A binder for this site on a Streptomyces nucleic acid-binding protein faced a mixed chemical problem: on a largely helical surface, it had to cover nonpolar side chains while accommodating the charged and hydroxyl groups scattered among them.

Target sequence: MADTPPFPDDLIETQQRLHQARAEYTALCRALPWSVEPLPGWPGAAHPHTGEVTGGREASPGYTPEEEAEERRLWDLVRELSVAVSTHPYWAALEKDAGLVKARMELKKHPKAQPDAASAAGGGAE

Starting minibinder, 65 residues: QSFLSEDDYRMLARFMGKENVDKLEEFFLEAILKDTKDFAEEYYKFAKENGIDEDEATAFLIYAQ

Co-folded model of the target and the binder:
Amino acid sequence: MADTPPFPDDLIETQQRLHQARAEYTALCRALPWSVEPLPGWPGAAHPHTGEVTGGREASPGYTPEEEAEERRLWDLVRELSVAVSTHPYWAALEKDAGLVKARMELKKHPKAQPDAASAAGGGAE
Amino acid sequence: QSFLSEDDYRMLARFMGKENVDKLEEFFLEAILKDTKDFAEEYYKFAKENGIDEDEATAFLIYAQ
């Protein structure tokens, strides 16, 4: 298969945590209001034939303190985990060539590094 | 070729500009091949020197992993 030595369990766990936190962050961002601060909305324009109103935007209540805290927490977590994966000592043992790049891509796709089914419901990458 | 899926690349390019995404990917590749010991510091320093703000640099890093 790959010529790469087996990934340490802690590296796999870190990658899994990254994918899960990223999925949670994405889900949070989709649920957040369209602006951080409260802003008024505006009405759309009624369609002349159907009366259907389009192009408007509801007022944004802005983020609640809980939403701000969770957004910051997840942002900081995914940043920290990305750095931890990138700087893991496992990589130092590998030849510094195309094989190293391949190994990093293999970790990203590793079956044990994928999010759990529950976290996949919040997930993911598009 | 890329550490990013096609969709992630397009999203990041809309967010920070294609040129900035390409610069960060090139730096990231070089940094991992050199096994840069102070990666986080050097990465964000590179971003700042190229007019890429911290949130833009962080977004690339998150999706490149």
């Amino acid at each position: 298969m790959a010529d790469t030595p087996p990934f340490p369990d802690d590296l796999i766990e870190t990658q899994q945590r990254l994918h899960q936190a990223r999925a949670e962050y994405t889900a949070l961002c989709r649920a957040l209001p369209w602006s951080v601060e409260p802003l008024p909305g505006w009405p759309g324009a009624a369609h002349p034939h159907t009366g259907e109103v389009t192009g408007g935007r509801e007022a944004s209540p802005g983020y609640t303190p809980e939403e701000e805290a969770e957004e910051r927490r997840l942002w900081d977590l995914v940043r920290e985990l990305s750095v931890a994966v990138s700087t893991h000592p496992y990589w130092a043992a590998l030849e510094k060539d195309a094989g190293l790049v391949k190994a990093r891509m293999e970790l990203k796709k590793h079956p044990k590094a994928q999010p759990d089914a529950a976290s996949a419901a919040g997930g993911g990458a598009e | 070729q890329s550490f990013l899926s096609e969709d992630d690349y397009r999203m990041l390019a809309r967010f920070m500009g294609k040129e900035n995404v390409d610069k960060l990917e090139e730096f990231f590749l070089e940094a991992i091949l050199k096994d840069t010991k102070d990666f986080a510091e050097e990465y964000y320093k590179f971003a700042k020197e190229n007019g890429i703000d911290e949130d833009e640099a962080t977004a690339f890093l998150i999706y490149a992993q």

The structures and binding outcomes described here were all predicted, with no affinity measurements to support them.

Initially, the binder's fourth helix lay against the target's Arg22 and its helical stretch from Trp75 to Ser82. The third helix met target Val83, Ser86 and Thr87, while the second helix and N-terminal loop reached the region from Asp97 to Lys108. A script made each design by swapping residues in the current lead, the best sequence up to that point. Below, swapped residues always belong to the binder and their contact partners to the target.

## Design 1: Tyr44→Trp

Tyr44, in the third helix, only grazed target Arg79. Its swap to tryptophan underperformed in silico and was discarded. No reliable binding arrangement emerged, so poor accommodation of the larger indole ring remained a conjecture.

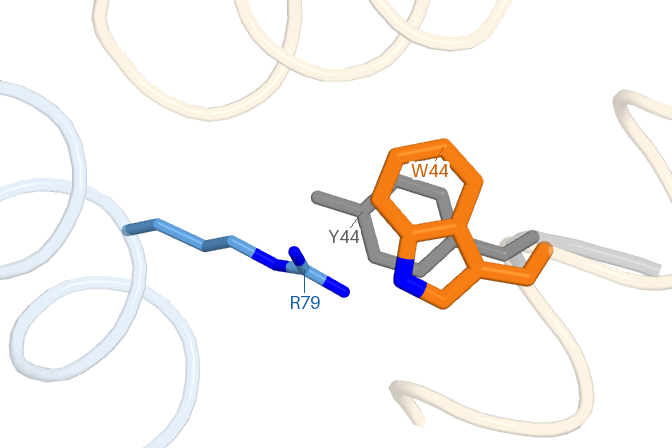
Tyr44→Trp is overlaid on the earlier pose near Arg79, with the old side chain gray, the new one orange and the target's residue blue. Each close-up shows one of several predicted models, with close polar atoms joined by dashes; a bond that most other predictions lack is treated as absent in the text.

## Design 2: Phe28→Leu and Phe39→Leu

Phe28, in the second helix, brushed target Ser86, and Phe39, in the third, rested against Ser86 and Thr87. Replacing both with leucine was predicted to destabilize the complex. The variant could not be placed with confidence. Removing two rings at once may have loosened the packing, but neither swap could be blamed individually.

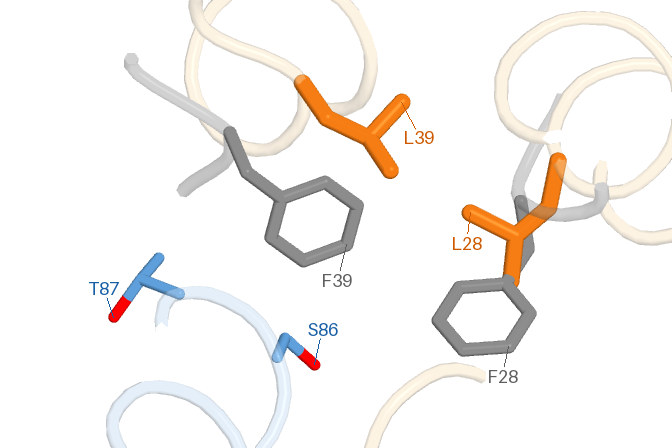
Phe39→Leu and Phe28→Leu are shown with target Ser86 and Thr87.

## Design 3: Gln65→Phe

The C-terminal Gln65 made backbone hydrogen bonds to target Gln15 and His19, lay against Leu18 and Ser82, and hydrogen-bonded to Ser86. Phenylalanine here was inferior by the score. Its contacts were uncertain, although a phenyl ring cannot supply the hydrogen bonds of an amide, which plausibly mattered beside the serines.

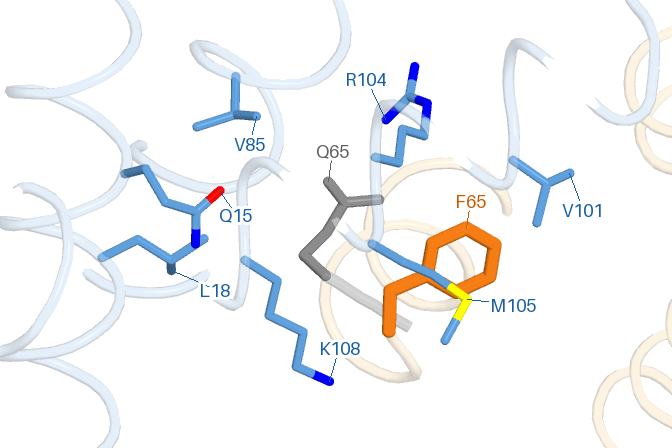
Gln65→Phe is shown among target residues including Gln15, Leu18, Val85 and Arg104.

## Design 4: Thr58→Asp

Thr58, in the fourth helix, sat against target Trp75 and Arg79. The swap to aspartate was predicted to impair binding and gave no dependable structure. A carboxylate might seem a natural partner for arginine, but the cost of stripping water from it beside Trp75 may have outweighed any attraction.

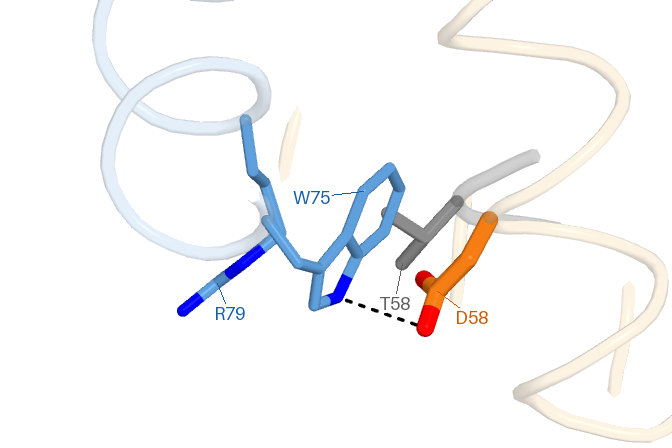
Thr58→Asp appears beside target Trp75 and Arg79.

## Design 5: Leu33→Lys and Leu61→Glu

Leu33, in the second helix, contacted target Asp97, and Leu61, in the fourth, contacted Ser82. Giving both positions a charge underperformed in silico. The modelled geometry was too uncertain to show whether Lys33 paired with Asp97, and lost nonpolar packing at either position could have been responsible.

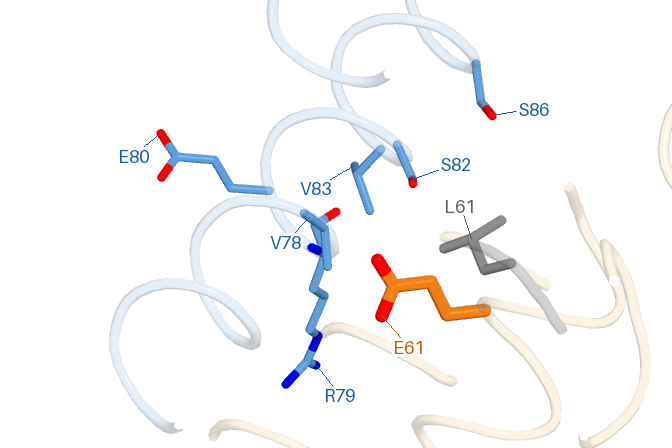
Leu61→Glu is superimposed on the earlier pose near target Val78, Arg79, Ser82 and Val83.

## Design 6: Ala59→Trp and Tyr63→Arg

In the fourth helix, Ala59 scarcely reached target Trp75, whereas Tyr63 leaned on Arg22. The double swap was inferior by the score, and its placement was unresolved. Repulsion between Arg63 and the target's Arg22 was one possible cause, and crowding by the new tryptophan another.

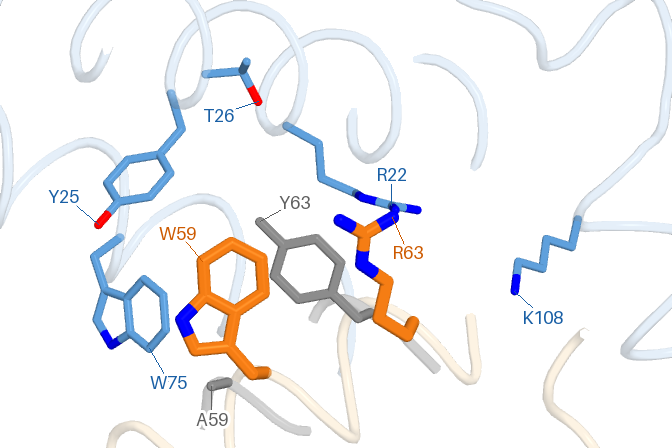
Tyr63→Arg and Ala59→Trp are drawn with target residues including Arg22, Trp75 and Lys108.

## Design 7: Phe39→Val and Leu61→Lys

These swaps altered the binder's contacts with target Ser86 and Thr87, through Phe39, and with Ser82, through Leu61. Together they were predicted to destabilize the complex. No trustworthy pose resulted. Both signs of charge had now fared poorly at position 61, suggesting a nonpolar preference, though each had come with a second swap.

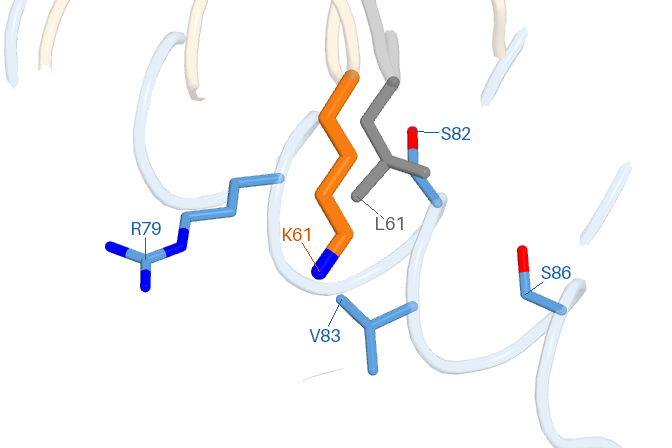
Leu61→Lys is laid onto the earlier pose beside target Arg79, Ser82, Val83 and Ser86.

## Design 8: Phe3→Tyr and Leu33→Asp

Phe3, in the N-terminal loop, nestled against target Val101 and Met105 and made a backbone hydrogen bond to Lys108, while Leu33 touched Asp97. This pair of swaps was predicted to impair binding. With no reliable contacts to inspect, two explanations stayed open: a hydroxyl brought to a nonpolar patch, or a carboxylate brought near the like-charged Asp97.

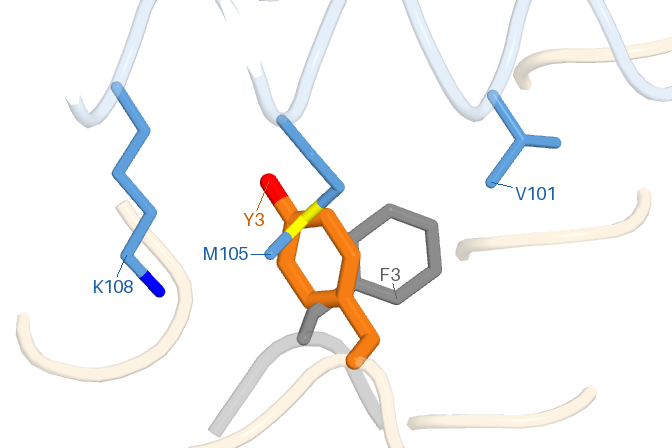
Phe3→Tyr is overlaid on the earlier pose with target Val101, Met105 and Lys108.

## Design 9: Asp35→Gln and Ala64→Glu

The loop residue Asp35 lay against target Lys96, and Ala64, ending the fourth helix, lightly touched Lys108. The design underperformed in silico and had no well-defined binding mode. Neutralizing Asp35 may have removed an attraction to Lys96 for which the new glutamate did not compensate.

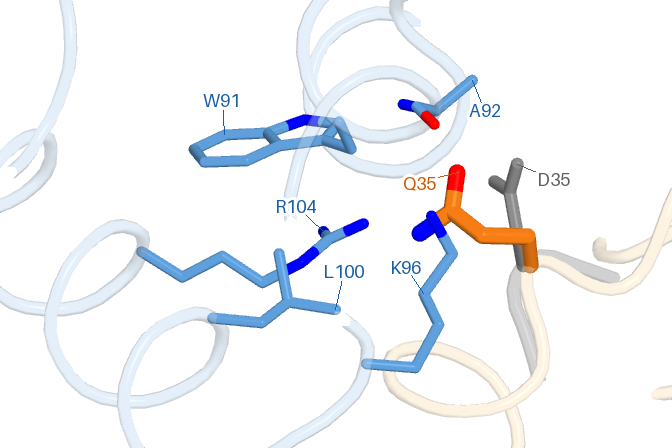
Asp35→Gln is placed on the earlier pose near target Ala92, Lys96 and Leu100.

## Design 10: Phe3→Trp and Ala64→Thr

Both swaps added bulk, one where Phe3 met target Val101 and Met105, the other where Ala64 skimmed Lys108. The result was inferior by the score, leaving the starting sequence as the current lead. The new contacts could not be established. The indole may have fitted poorly, or β-branched threonine may have weakened the end of the helix.

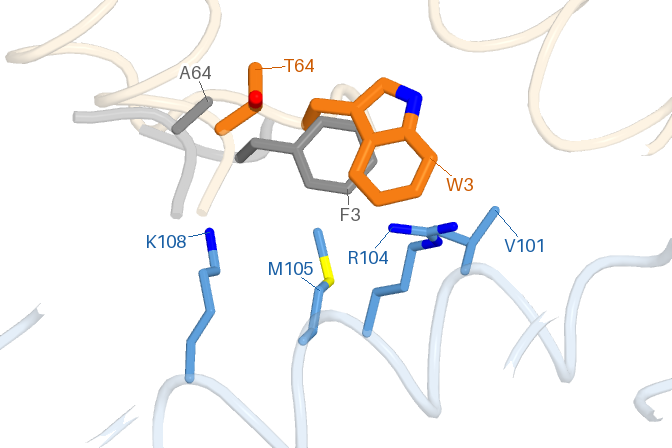
Phe3→Trp and Ala64→Thr are shown with target Val101, Arg104, Met105 and Lys108.

## Design 11: Ile62→Val

Ile62, in the fourth helix, packed against target Arg22, Trp75 and Val78. Shortening it by one carbon was predicted to stabilize the complex greatly, and this design became the current lead.

Val62 kept Arg22 and Val78 but released Trp75. Binder Leu61 gained contact with target Val83, and Gln65 exchanged its packing on Leu18 and Ser82 for hydrogen bonds to the backbone of Ser82 and Ser86. Binder Asp8 lost its salt bridge to Arg22. The helix may have settled into a more favorable position, although the contacts did not fully explain so large a gain.

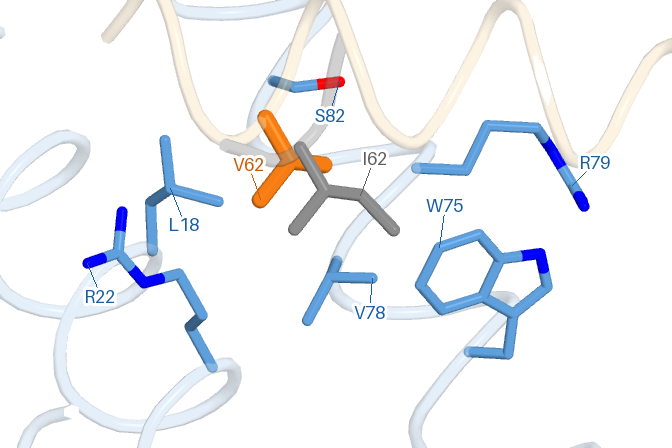
Ile62→Val is shown among target residues including Arg22, Trp75 and Val78.

## Design 12: Ser2→His and Asp8→Glu

In the current lead, Ser2 made only glancing contact with target Met105, as did Asp8, in the first helix, with Lys108 and Gly124. The double swap outperformed that lead in silico, and both changes were carried forward.

Glu8 formed salt bridges with target Arg22 and Lys108, whereas His2 merely brushed Val101 and Met105. Binder Gln65 lost a hydrogen bond to His19 and another to Ser86, but kept its bond to the Ser86 backbone. Glutamate's longer reach offered a plausible explanation, though no design separated the two swaps.

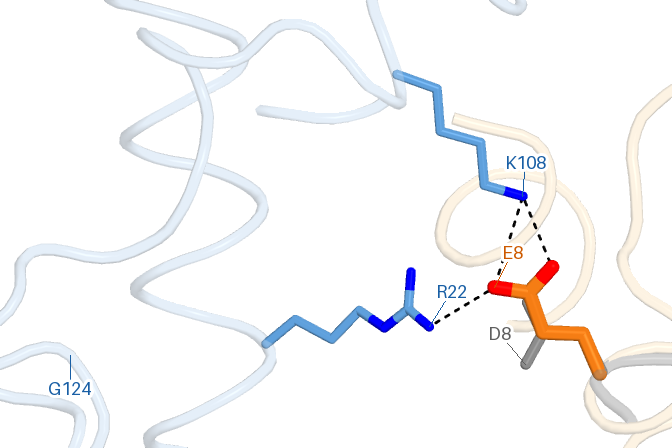
Asp8→Glu appears with target Arg22, Lys108 and Gly124.

## Design 13: Ile32→Lys and Gln65→Met

Ile32, in the second helix, rested on target Leu100 and Arg104. Gln65 hydrogen-bonded to Gln15 and the backbone of Ser82 and Ser86, and lay against Val85 and Ser86. Swapping both was predicted to impair binding severely, and no credible pose emerged. Lysine may have been repelled by Arg104, while methionine lacked the hydrogen-bonding amide of glutamine.

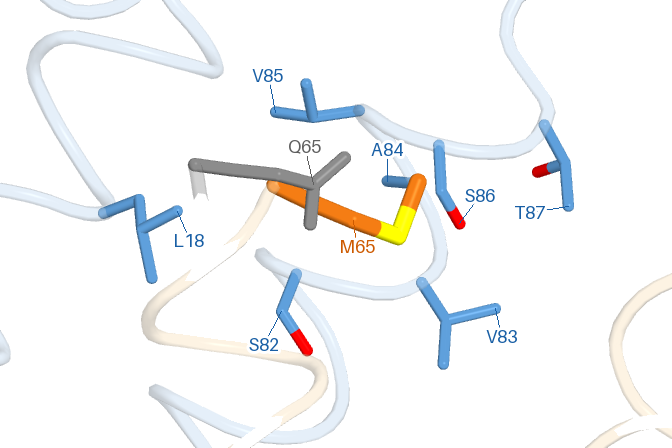
Gln65→Met is superimposed on the earlier pose near target Leu18, Ser82, Val85 and Ser86.

## Design 14: His2→Ile and Val62→Tyr

His2 sat at the fringe of target Val101 and Met105, and Val62 contacted Arg22 and Val78. The design was roughly equivalent by the score, so the current lead was retained.

Ile2 stayed peripheral. Tyr62 kept valine's partners, extended to Leu18 and His19, and hydrogen-bonded to His19. Binder Glu54 and Ala59 gained packing on target Arg79 and Trp75 respectively, and Tyr63 hydrogen-bonded to Arg22, but Glu8 lost its salt bridge to that arginine. Gains and losses may have cancelled. The tolerance of tyrosine also argued against small size alone as the source of valine's advantage.

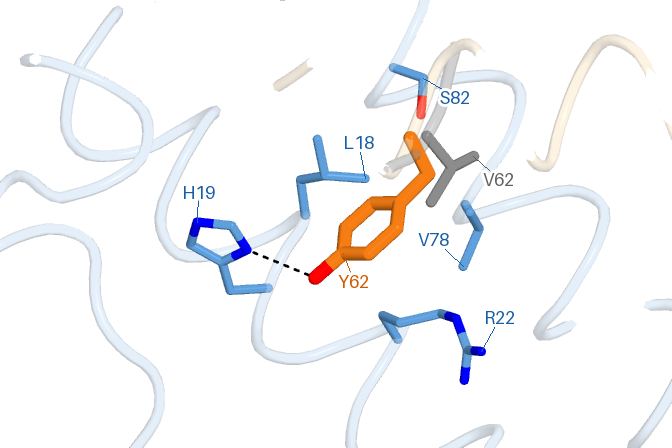
Val62→Tyr is drawn with target Leu18, His19, Arg22, Val78 and Ser82.

## Design 15: Gln65→Leu

This swap changed only Gln65, with its hydrogen bonds to target Gln15 and the Ser82 and Ser86 backbone. Leucine was predicted to destabilize the complex markedly, and the binder could not be reliably positioned. Taken with the phenylalanine and methionine designs, this suggested that nonpolar bulk could not stand in for the terminal glutamine's polar side chain.

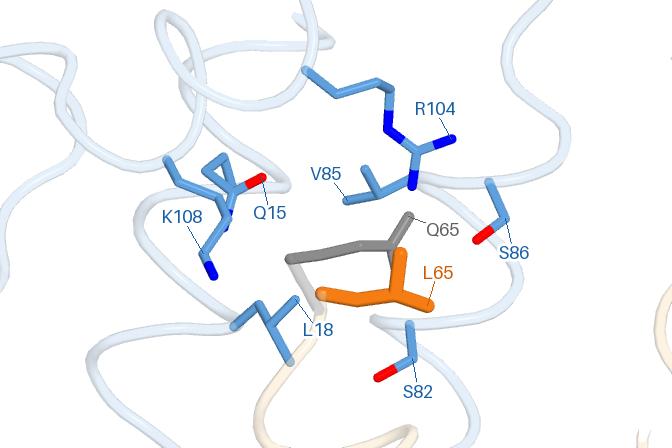
Gln65→Leu is shown among target residues including Gln15, Ser82, Val85 and Ser86.

## Design 16: Phe3→Leu and Leu4→Pro

Phe3 still covered target Val101 and Met105 and bonded through its backbone to Lys108, which Leu4 only just reached. The variant underperformed in silico by a wide margin, with no dependable geometry. Leucine may have covered the patch less well, or proline may have bent the loop away from that hydrogen bond.

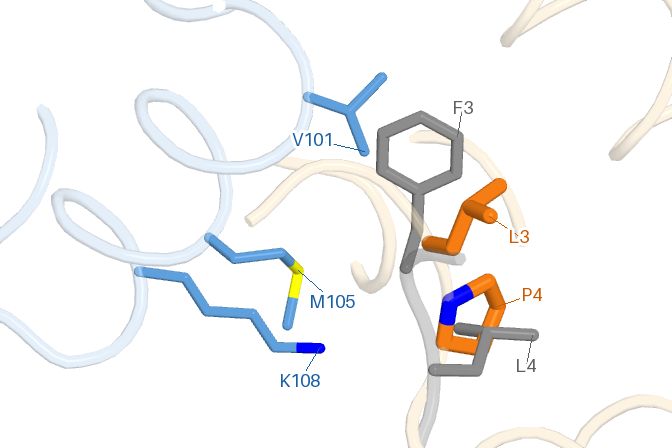
Phe3→Leu and Leu4→Pro are laid onto the earlier pose beside target Val101, Met105 and Lys108.

## Design 17: Thr58→Leu and Val62→Arg

One helical turn apart, Thr58 contacted target Trp75 and Arg79, and Val62 contacted Arg22 and Val78. Their joint replacement was far inferior by the score. The interface was left undefined, but a positive charge near two target arginines was a likely liability, and leucine may also have crowded Trp75.

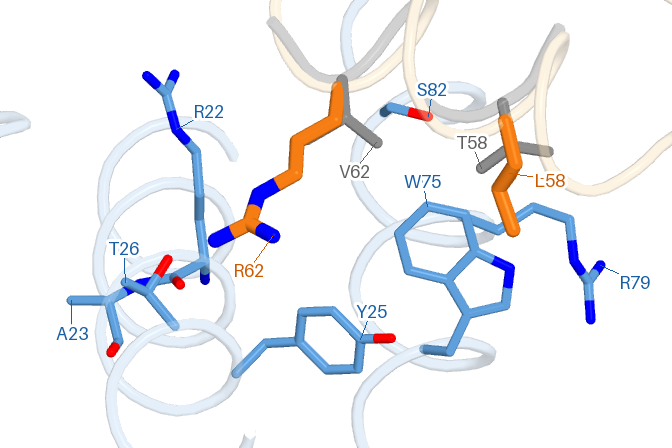
Val62→Arg and Thr58→Leu are overlaid on the earlier pose near target Arg22, Trp75 and Arg79.

## Design 18: Phe28→Tyr and Phe39→Leu

Phe28 made marginal contact with target Ser86 and Arg104, while Phe39 lay on Ser86 and Thr87. The two swaps were predicted to improve binding, and both were kept.

Tyr28 packed against Ser86 and hydrogen-bonded to Arg104, while Leu39 retained only Thr87. Binder Val62 gained contact with Ser82, and Gln65 traded its bonds to the Ser82 and Ser86 backbone for packing on Leu18 and Ser82. Leu39 had also appeared in design 2, paired with Leu28. The contrast suggested that tyrosine's ring and hydroxyl mattered at position 28, although the intervening swaps prevented a clean comparison.

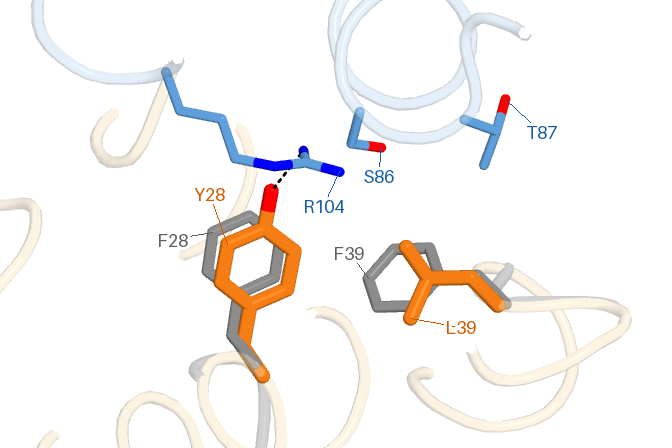
Phe39→Leu and Phe28→Tyr are shown with target Ser86, Thr87 and Arg104.

## The resulting binder and the preferences of the site

Design 18 was the best overall and far superior to the start by the score. It carried Ser2→His, Asp8→Glu, Phe28→Tyr, Phe39→Leu and Ile62→Val, and its interface was predicted with confidence.

Final sequence: QHFLSEDEYRMLARFMGKENVDKLEEFYLEAILKDTKDLAEEYYKFAKENGIDEDEATAFLVYAQ

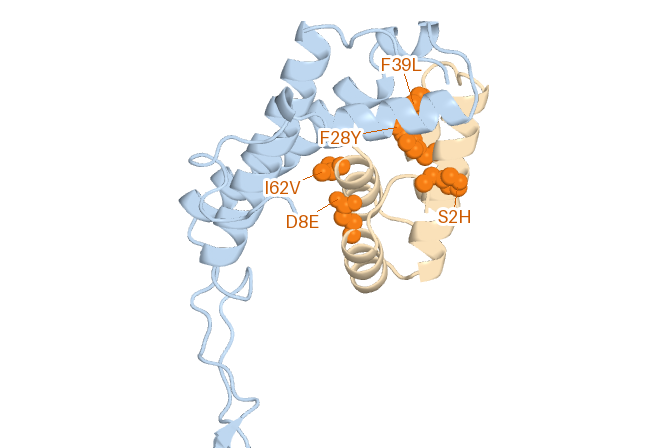
The whole final complex is shown with the target pale blue, the binder pale orange and the side chains that differ from the start as orange spheres.

The predictions favored an interface built on an uncharged face of the binder's fourth helix: Thr58 against target Trp75 and Arg79, Leu61 against Ser82 and Val83, and Val62 against Arg22, Val78 and Ser82. Valine in place of isoleucine at 62 was the only gain traced to a single swap, though tyrosine appeared tolerable there. At the C-terminus, glutamine was preferred to every nonpolar replacement tried.

Around this core, the favored binder kept Phe3 on target Val101 and Met105, Ile32 on Leu100 and Arg104, Leu33 and Asp35 by the Lys96 loop, and Tyr44 on Arg79. It met the target's basic side chains with polar groups long enough to reach them, Glu8 for Arg22 and Lys108 and Tyr28 for Arg104, the latter alongside leucine at 39.

The predictions most directly disfavored nonpolar residues at binder position 65, aspartate at 58 and tryptophan at 44. On the weaker evidence of paired swaps, they also argued against altering Phe3 or its loop, placing charges at 32, 33 or 61, and setting arginine at 62 or 63 opposite the target's own Arg22.